# Notes on a helical minibinder for dihydrodipicolinate reductase

The target is dihydrodipicolinate reductase from Alphaproteobacteria, in a sequence that may be only one domain of it. The chosen site poses a mixed chemical problem. Strands and loops offer small nonpolar patches, exposed backbone that can hydrogen-bond, and several acidic side chains. A binder must cover the first, satisfy the second and answer the third with positive charge, all from the outer faces of its helices.

Structures and outcomes here are both computed, not measured: whether a mutation strengthens, weakens or maintains binding is a computational judgment.

Target sequence: MFLTAIIAAATLQSSGMDALLQYDLHVSAPSAEYTVSFHEDGTYSSDVGIHGTWEVVDGELCTTRSTGEHACEALMDVPAEAGTSWTGTNTAGEEVTFTLVER

Starting binder: SNREKYEEIKEKVKKLAEKLEKFVKEEKKKGTLSSGLVDFIFKHLDYIMDFLDNSDDPDDLDILEKMYKNLEKQYKFAEEKVAAQ

Modelled complex:
Amino acid sequence: MFLTAIIAAATLQSSGMDALLQYDLHVSAPSAEYTVSFHEDGTYSSDVGIHGTWEVVDGELCTTRSTGEHACEALMDVPAEAGTSWTGTNTAGEEVTFTLVER
Amino acid sequence: SNREKYEEIKEKVKKLAEKLEKFVKEEKKKGTLSSGLVDFIFKHLDYIMDFLDNSDDPDDLDILEKMYKNLEKQYKFAEEKVAAQ
């Protein structure tokens, strides 16, 4: 599942989180495709029913799924604009494409 | 009706999740799937079963349809990994 690899790459700023609080995150890979919404109240949700909480700890975006799964990834410093896209690799070895999309 | 479609897709998601669980458990015993992929799939199935246990609103129809499509993708991915052994 790509949910634990939502955010990749290092950042020292909160600008990556600014983008995720302004835009939705579209996640695409061979084994799954879904859209995640991060909310200012520290929760996140998705169009596949996955939801939970998030926080930024030491420059990492950490998520805890409602079922208890916890993961942290380095925040990307990406332009806060629709269409911004980058790639990562999930724990199943898949290439994952992330794209900022309008809410 | 949307209630009828909702109940139908909810049952389809449950059955496909159970089928994938059984497949992965069997292939794990054979050693044809890496431990990382097995854990990845089981975590996915855990959230699906939790969602199904708590879903009672036909407004979840669109989510359940997306879950079903993603389960199909994940099952195909697992099958391809087994076939590559």

Two binder helices make the modelled contact. On helix 2, F40 covers the target's M1, F2, N90 and A92, H44 also meets M1, K43 lies against E69, and Y47 packs on G49 and I50 while its side chain hydrogen-bonds to the backbone of V48. On helix 3, I63 and K66 cover V48, N70 and K73 reach the strand at A32 and E33, and F77 sits against S31 and E94. Each candidate below mutates the parent, meaning the best design so far.

## F40→H + K73→M

Binder F40, on helix 2, packs on target M1, F2, N90 and A92. Binder K73, on helix 3, packs on S31 and A32 and forms a salt bridge with E33. The first mutation swaps a phenyl ring for a smaller, more polar one; the second removes a positive charge.

The candidate ranks far worse, and the parent stays. The model gives no trustworthy placement, so new contacts cannot be read. Losing the charge opposite E33 is a plausible contributor, but the two mutations are not separated.

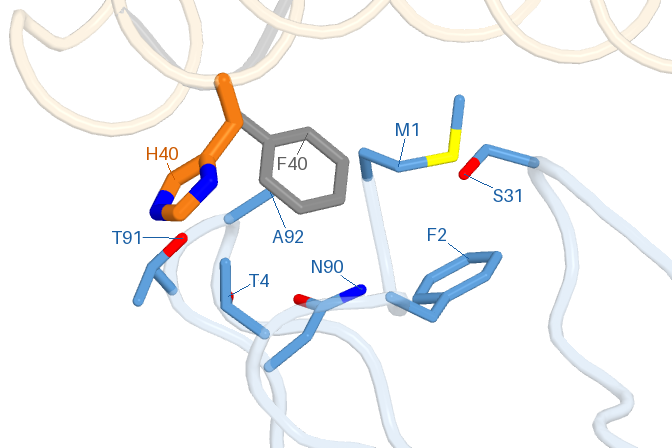
F40→H, with the variant laid onto the parent's pose: old side chain gray, new one orange, and target residues including M1, F2, N90, T91 and A92 blue. These views use one predicted model apiece and draw its polar contacts as dashes; the discussion ignores those that don't recur across predictions.

## K66→Y + Q74→M

Both sites are on helix 3. Binder K66 packs on target D47 and V48; Q74 only grazes M1 and S31. Tyrosine brings an aromatic ring in place of a charge, and methionine a nonpolar chain in place of an amide.

The modelled interface deteriorates, so the parent is kept. Y66 still meets D47 but no longer V48, and M74 makes only slight contact with S31. Elsewhere, Y47 loses its bond to the V48 backbone and K73 its salt bridge with E33. Removing the positive charge beside D47 may hurt, though the pair cannot be untangled.

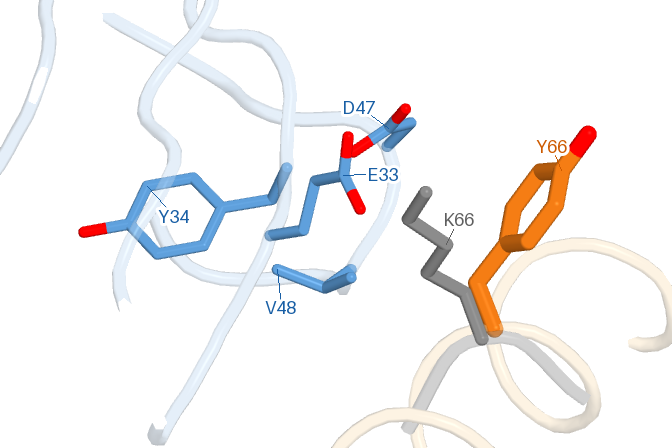
K66→Y beside target residues E33, Y34, D47 and V48.

## H44→F + F77→Q

Binder H44, on helix 2, packs on target M1. Binder F77, near the end of helix 3, packs on S31 and E94. One mutation adds a nonpolar ring; the other replaces one with a polar amide.

This pair is computed to be strongly unfavorable, and the parent remains in place. No reliable pose emerges from which to read contacts. Loss of nonpolar surface at position 77 is one possible reason, but the result belongs to both mutations together.

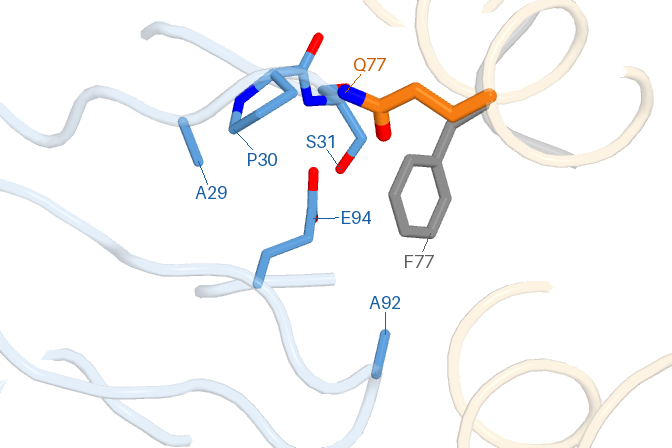
F77→Q, with the variant laid onto the parent's pose, near target residues A29, P30, S31, A92 and E94.

## N70→I

Binder N70, in the middle of the helix 3 contact, packs on target A32, and its side chain hydrogen-bonds to the backbone of E33. Isoleucine is similar in size but wholly nonpolar.

The mutation is predicted to be severely deleterious; the parent carries on. I70 turns to V48 instead, and K73 no longer packs on A32, although Q74 now packs on S31. The likely reason is that isoleucine's side chain cannot hydrogen-bond, leaving the strand's backbone without its partner.

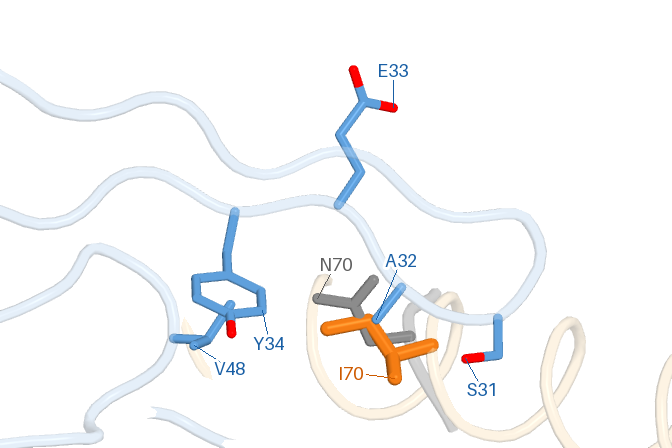
N70→I among target residues S31, A32, E33, Y34 and V48.

## I63→Y

Binder I63, at the start of the helix 3 contact, packs on target V48 and G49. Tyrosine offers a larger, aromatic side chain with a hydroxyl.

The modelled interface deteriorates badly, and the parent stands. Yet Y63 touches D47 as well as V48 and G49, and Q74 gains packing on S31. The one recorded loss is the bond from Y47 to the V48 backbone. The extra bulk may disturb that neighbor, but the contacts alone do not account for so large a drop.

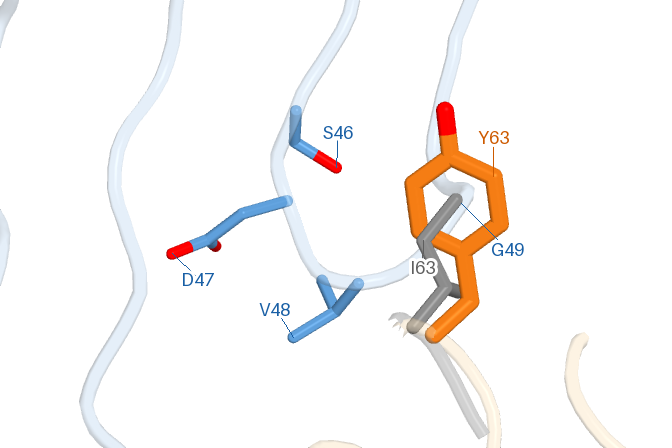
I63→Y against target residues S46, D47, V48 and G49.

## F40→Y + K66→Q

Binder F40 packs on target M1, F2, N90 and A92; K66 packs on D47 and V48. Tyrosine keeps the ring and adds a hydroxyl, while glutamine keeps some length and drops the charge.

The combination is expected to reduce affinity, so neither mutation is carried forward. Y40 holds M1, F2 and A92 but not N90; Q66 holds D47 but not V48. K73 picks up P30 and loses its salt bridge with E33, and N70 leaves A32. Loss of charge near D47 is again a possible cause, not an isolated one.

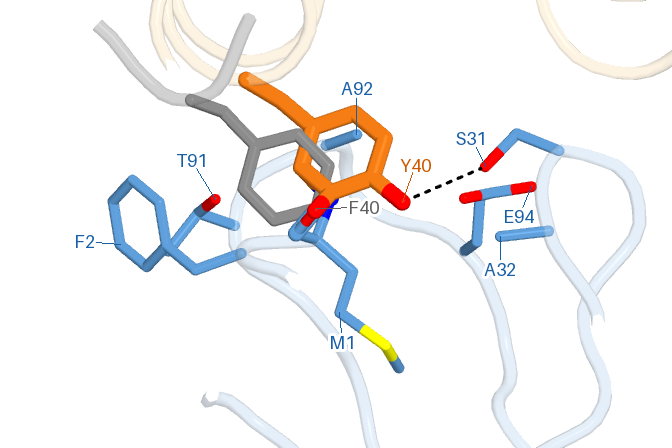
F40→Y near target residues M1, F2, S31, A32, T91, A92 and E94.

## I63→L + K73→L

On helix 3, binder I63 packs on target V48 and G49, while K73 packs on S31 and A32 and pairs with E33. Leucine at 63 only rearranges the nonpolar branching; leucine at 73 takes away a charge.

The candidate ranks far worse than the parent, which is retained. The model does not settle on a dependable pose, so neither leucine can be assigned contacts. The missing partner for E33 is the more obvious chemical loss, but position 63 may share the blame.

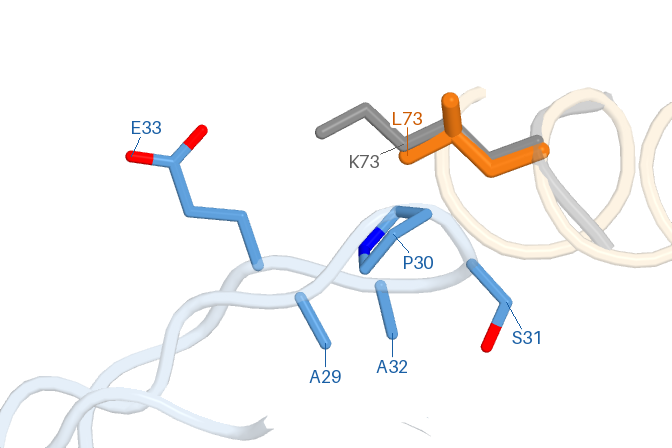
K73→L, with the variant laid onto the parent's pose, near target residues A29, P30, S31, A32 and E33.

## L37→Y + K43→R

Binder L37, at the start of the helix 2 contact, just brushes target A92. K43, farther along, packs on E69. Tyrosine enlarges the first side chain; arginine preserves the positive charge of the second.

The pair is predicted to be deleterious, and the parent is unchanged. Y37 now packs on A92, but R43 leaves E69 and has only faint contact with T91. F40 also loses N90, and K73 loses A32. Arginine's charge seems of little use here without E69 close by, though L37→Y may contribute.

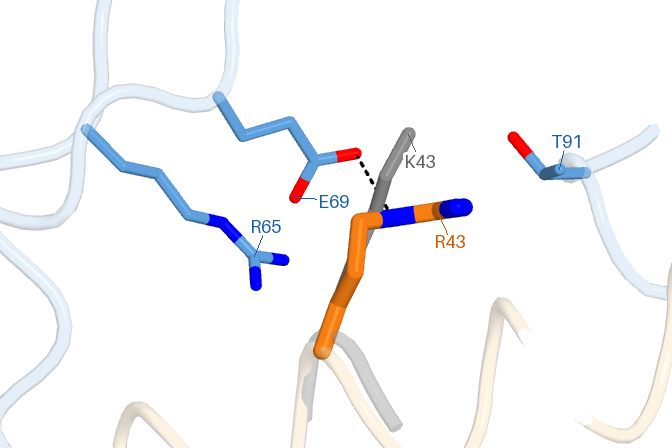
K43→R near target residues R65, E69 and T91.

## F51→Y + F77→L

Binder F51, late in helix 2, packs on target G49; F77, on helix 3, packs on S31 and E94. Tyrosine adds a hydroxyl to the first ring, and leucine replaces the second with a smaller nonpolar group.

The outcome is computed to be essentially neutral, so the parent keeps its place. Y51 still packs on G49, while L77 has only light contact with S31 and E94. Q74 gains S31, but Y47 loses its bond to the V48 backbone and K73 loses A32. Both mutations retain largely nonpolar character, which may be why the pair is tolerated.

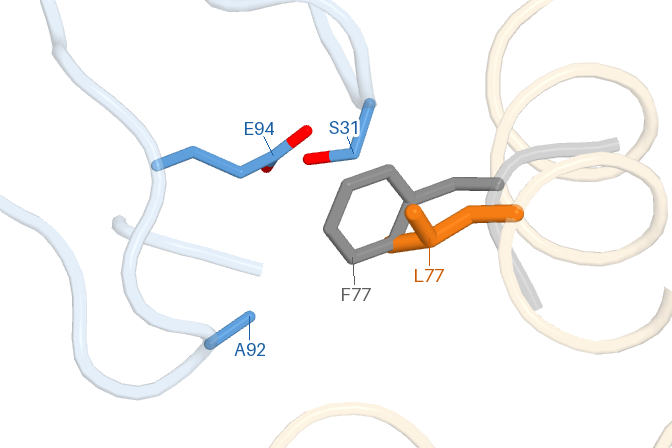
F77→L near target residues S31, A92 and E94.

## F40→H + H44→N

Binder F40 packs on target M1, F2, N90 and A92, and H44 packs on M1. Here histidine takes the first position and asparagine the second, making helix 2 more polar at one and smaller at the other.

The modelled interface improves, and both mutations enter the new parent. H40 keeps M1 and A92 and hydrogen-bonds to T91, while N44 has no steady target contact. Histidine's ability to combine ring packing with a polar interaction may help, but the gain belongs to the pair.

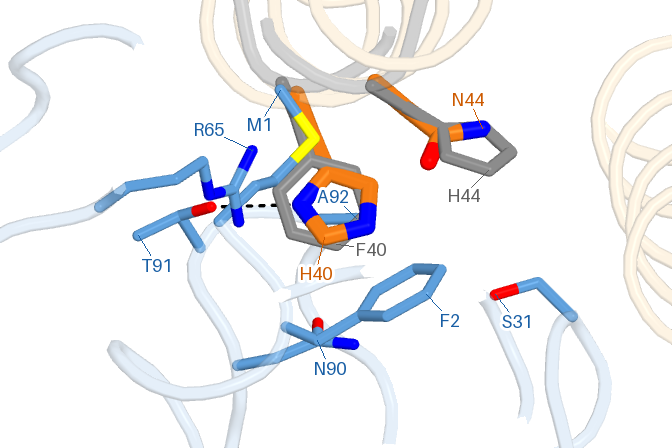
F40→H and H44→N near target residues M1, F2, S31, R65, N90, T91 and A92.

## Y47→F + K73→R

In this parent, binder Y47 packs on target G49 and I50 and hydrogen-bonds to their backbone and to H51. K73 packs on S31 and A32. Phenylalanine removes the tyrosine hydroxyl; arginine keeps the positive charge at 73.

The candidate ranks about level with the parent, which stays. F47 retains only packing. R73 gains a salt bridge with E33, side-chain hydrogen bonds to the backbone of A29 and P30, and packing on P30. Meanwhile, H40 loses T91, K43 its salt bridge with E69, and D50 its contact with T67. Polar gains at 73 may offset losses elsewhere.

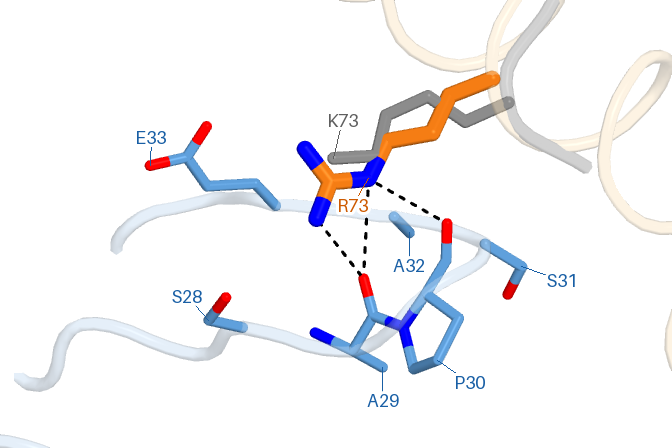
K73→R among target residues S28, A29, P30, S31, A32 and E33.

## D39→L + Q74→Y

Binder D39, on helix 2, has no steady target contact. Q74, on helix 3, only skims target S31. The mutations replace a charge with a nonpolar chain and an amide with a large ring.

Together they are computed to be unfavorable, leaving the parent as it was. L39 still finds no target partner. Y74 does pack on S31, but K73 loses A32 and F77 loses P30. A bulky ring at 74 may crowd out these neighbors, though D39→L could also matter.

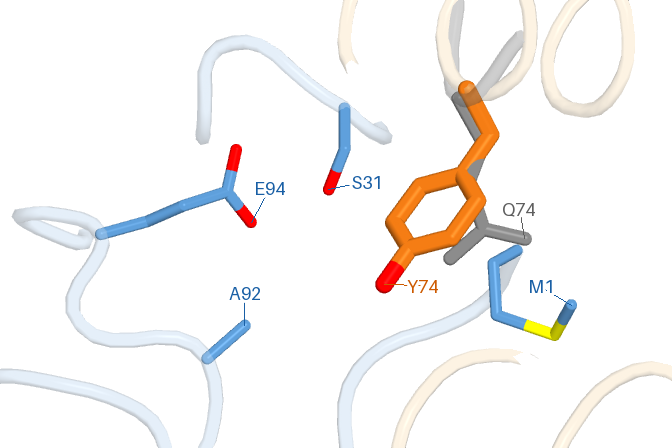
Q74→Y near target residues M1, S31, A92 and E94.

## Q74→A

Binder Q74 has only marginal contact with target S31. Alanine shortens the side chain to a single methyl group.

The mutation is predicted to be beneficial and becomes part of the parent. A74 now shares a backbone-to-backbone hydrogen bond with S31. K43 packs on E69, N44 hydrogen-bonds to R65, and M67 packs on V48, while H40 loses T91 and Y47 loses its bonds to the backbone of G49 and I50. The smaller side chain probably allows closer approach at S31.

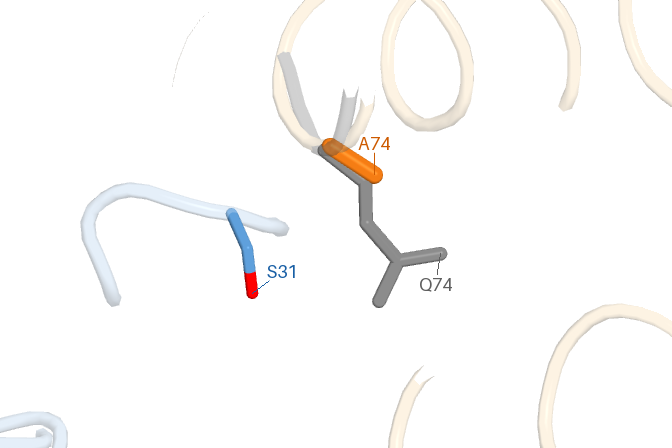
Q74→A beside target residue S31.

## D46→E + M67→I

Binder D46, on helix 2, barely reaches target T67. M67, on helix 3, packs on V48. Glutamate extends the acid by one carbon; isoleucine substitutes a branched nonpolar chain for a flexible one.

The pair ranks better, and both mutations are carried forward. E46 packs on T67, and I67 remains on V48. I63 adds contact with D47, while K66 gives up its salt bridge there. A stiffer nonpolar side chain may suit V48, but this comparison alone cannot divide the credit.

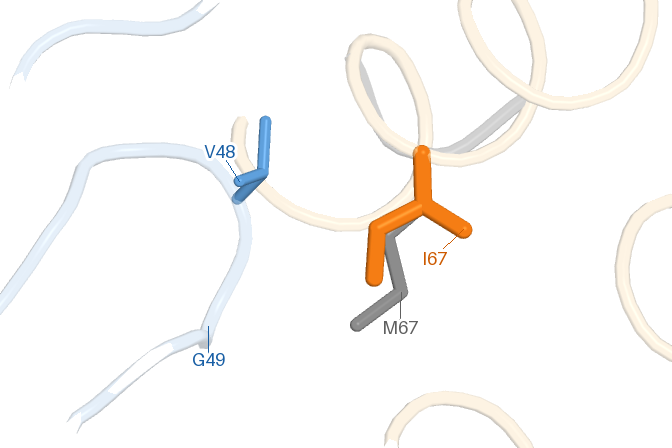
M67→I near target residues V48 and G49.

## F77→M

Binder F77 now packs on target P30, S31 and E94. Methionine replaces its ring with a flexible, still nonpolar chain.

The change is predicted to be neutral, and the parent keeps phenylalanine. M77 holds S31 and E94 but releases P30, while H40 gains N90. Retained nonpolar character probably explains the tolerance.

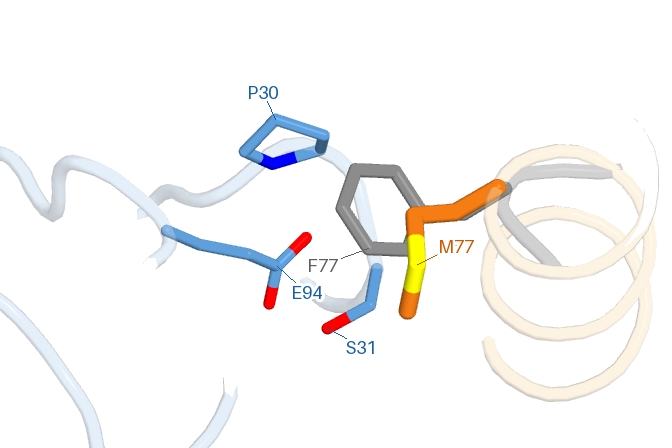
F77→M near target residues P30, S31 and E94.

## K66→V + F77→Q

Binder K66 packs on target D47 and V48; F77 packs on P30, S31 and E94. Valine is nonpolar and short where lysine is charged and long, and glutamine is polar where phenylalanine is not.

A large loss is predicted, so the parent is retained. V66 still meets D47 and V48, and Q77 keeps P30 and S31 but loses E94. K43 leaves E69, E46 leaves T67, and Y47 loses its bond to the V48 backbone. Removing a charge near D47 and a nonpolar group at 77 could each hurt; their shares are unknown.

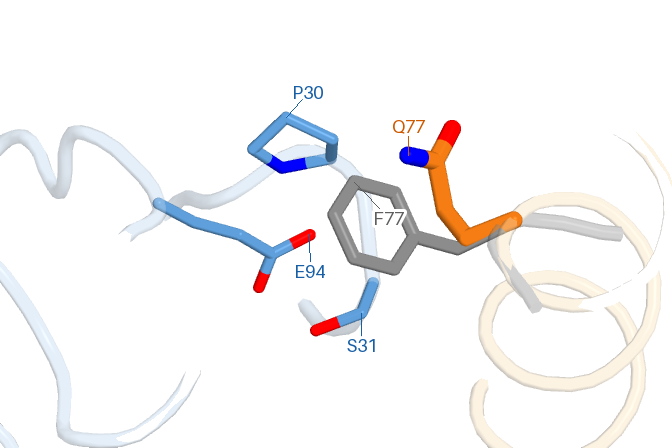
F77→Q near target residues P30, S31 and E94.

## E46→D

Binder E46 packs on target T67. Aspartate restores the shorter acid at this helix 2 position, leaving I67 in place.

The two versions rank about the same, and the parent keeps glutamate. D46 has only slight contact with T67, so that packing appears to contribute little. Because this mutation isolates position 46, it also suggests that M67→I supplies most of the gain predicted when the two arrived together.

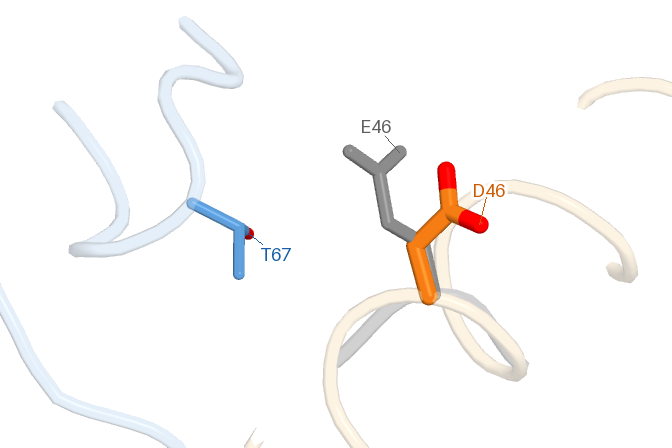
E46→D beside target residue T67.

## L37→Y

Binder L37 packs on target A92 in this parent. Tyrosine is tested here without a companion mutation.

It is expected to reduce affinity, and leucine stays. Y37 still packs on A92, and K66 even gains a salt bridge with D47. The listed contacts therefore do not explain the decline.

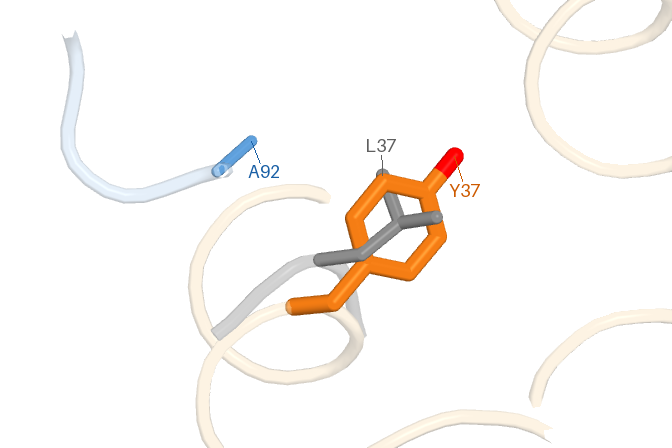
L37→Y beside target residue A92.

## L37→R

At the same site, binder L37 again packs on target A92. Arginine adds length and a positive charge.

The result is predicted to be neutral, so the parent is not replaced. R37 packs on A92, and its side chain hydrogen-bonds to that residue's backbone. H40 gains N90, while F77 exchanges P30 for A92. The added hydrogen bond may compensate for the lost nonpolar character.

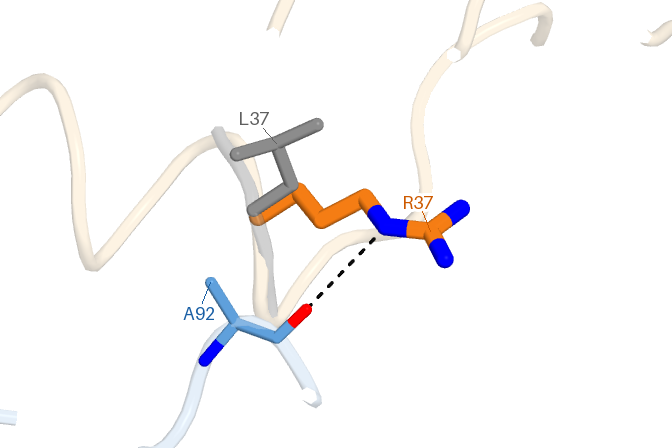
L37→R beside target residue A92.

## The best design

The overall best is the parent that carries F40→H, H44→N, D46→E, M67→I and Q74→A. It is computed to rank far better than the starting design.

Final binder: SNREKYEEIKEKVKKLAEKLEKFVKEEKKKGTLSSGLVDHIFKNLEYIMDFLDNSDDPDDLDILEKIYKNLEKAYKFAEEKVAAQ

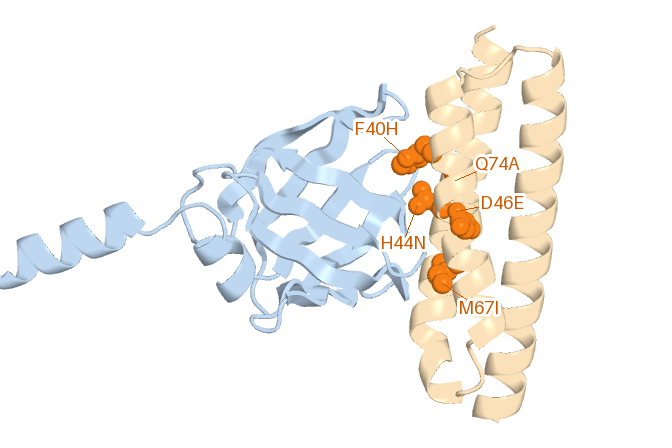
The whole final complex, with the target pale blue, the binder pale orange, and side chains that differ from the start shown as orange spheres.

## What this target wants from a binder

The predictions favor helix 3 as a carefully matched strip. Position 70 wants asparagine, whose side chain bonds to the backbone of target E33; isoleucine alone is predicted to be very costly. Position 73 appears to want positive charge near E33: arginine is tolerated alongside Y47→F, while both nonpolar replacements appear in heavily penalized pairs. Lysine at 66 is also favored near D47 and V48, although every replacement there was combined with another mutation.

Nonpolar side chains suit the neighboring patches. Isoleucine is favored at 63 and 67, facing V48; tyrosine at 63 is clearly disfavored, and leucine there remains unresolved. Position 77 accepts phenylalanine or methionine, and leucine in a neutral pair. Glutamine there is best avoided, with the caution that it was never tested alone. Position 74 favors small alanine, which lets the backbone meet S31.

On helix 2, histidine at 40 and asparagine at 44 are favored as a pair. Lysine at 43 suits E69, while arginine there is unproven. Leucine or arginine is acceptable at 37, but tyrosine is not favored. Position 46 accepts either acid.

The broad lesson is to match the target's acids with positive charge, its open backbone with polar side chains, and its small nonpolar patches with side chains of fitting size. More contact is not enough: some candidates gain packing and are still predicted to bind less well.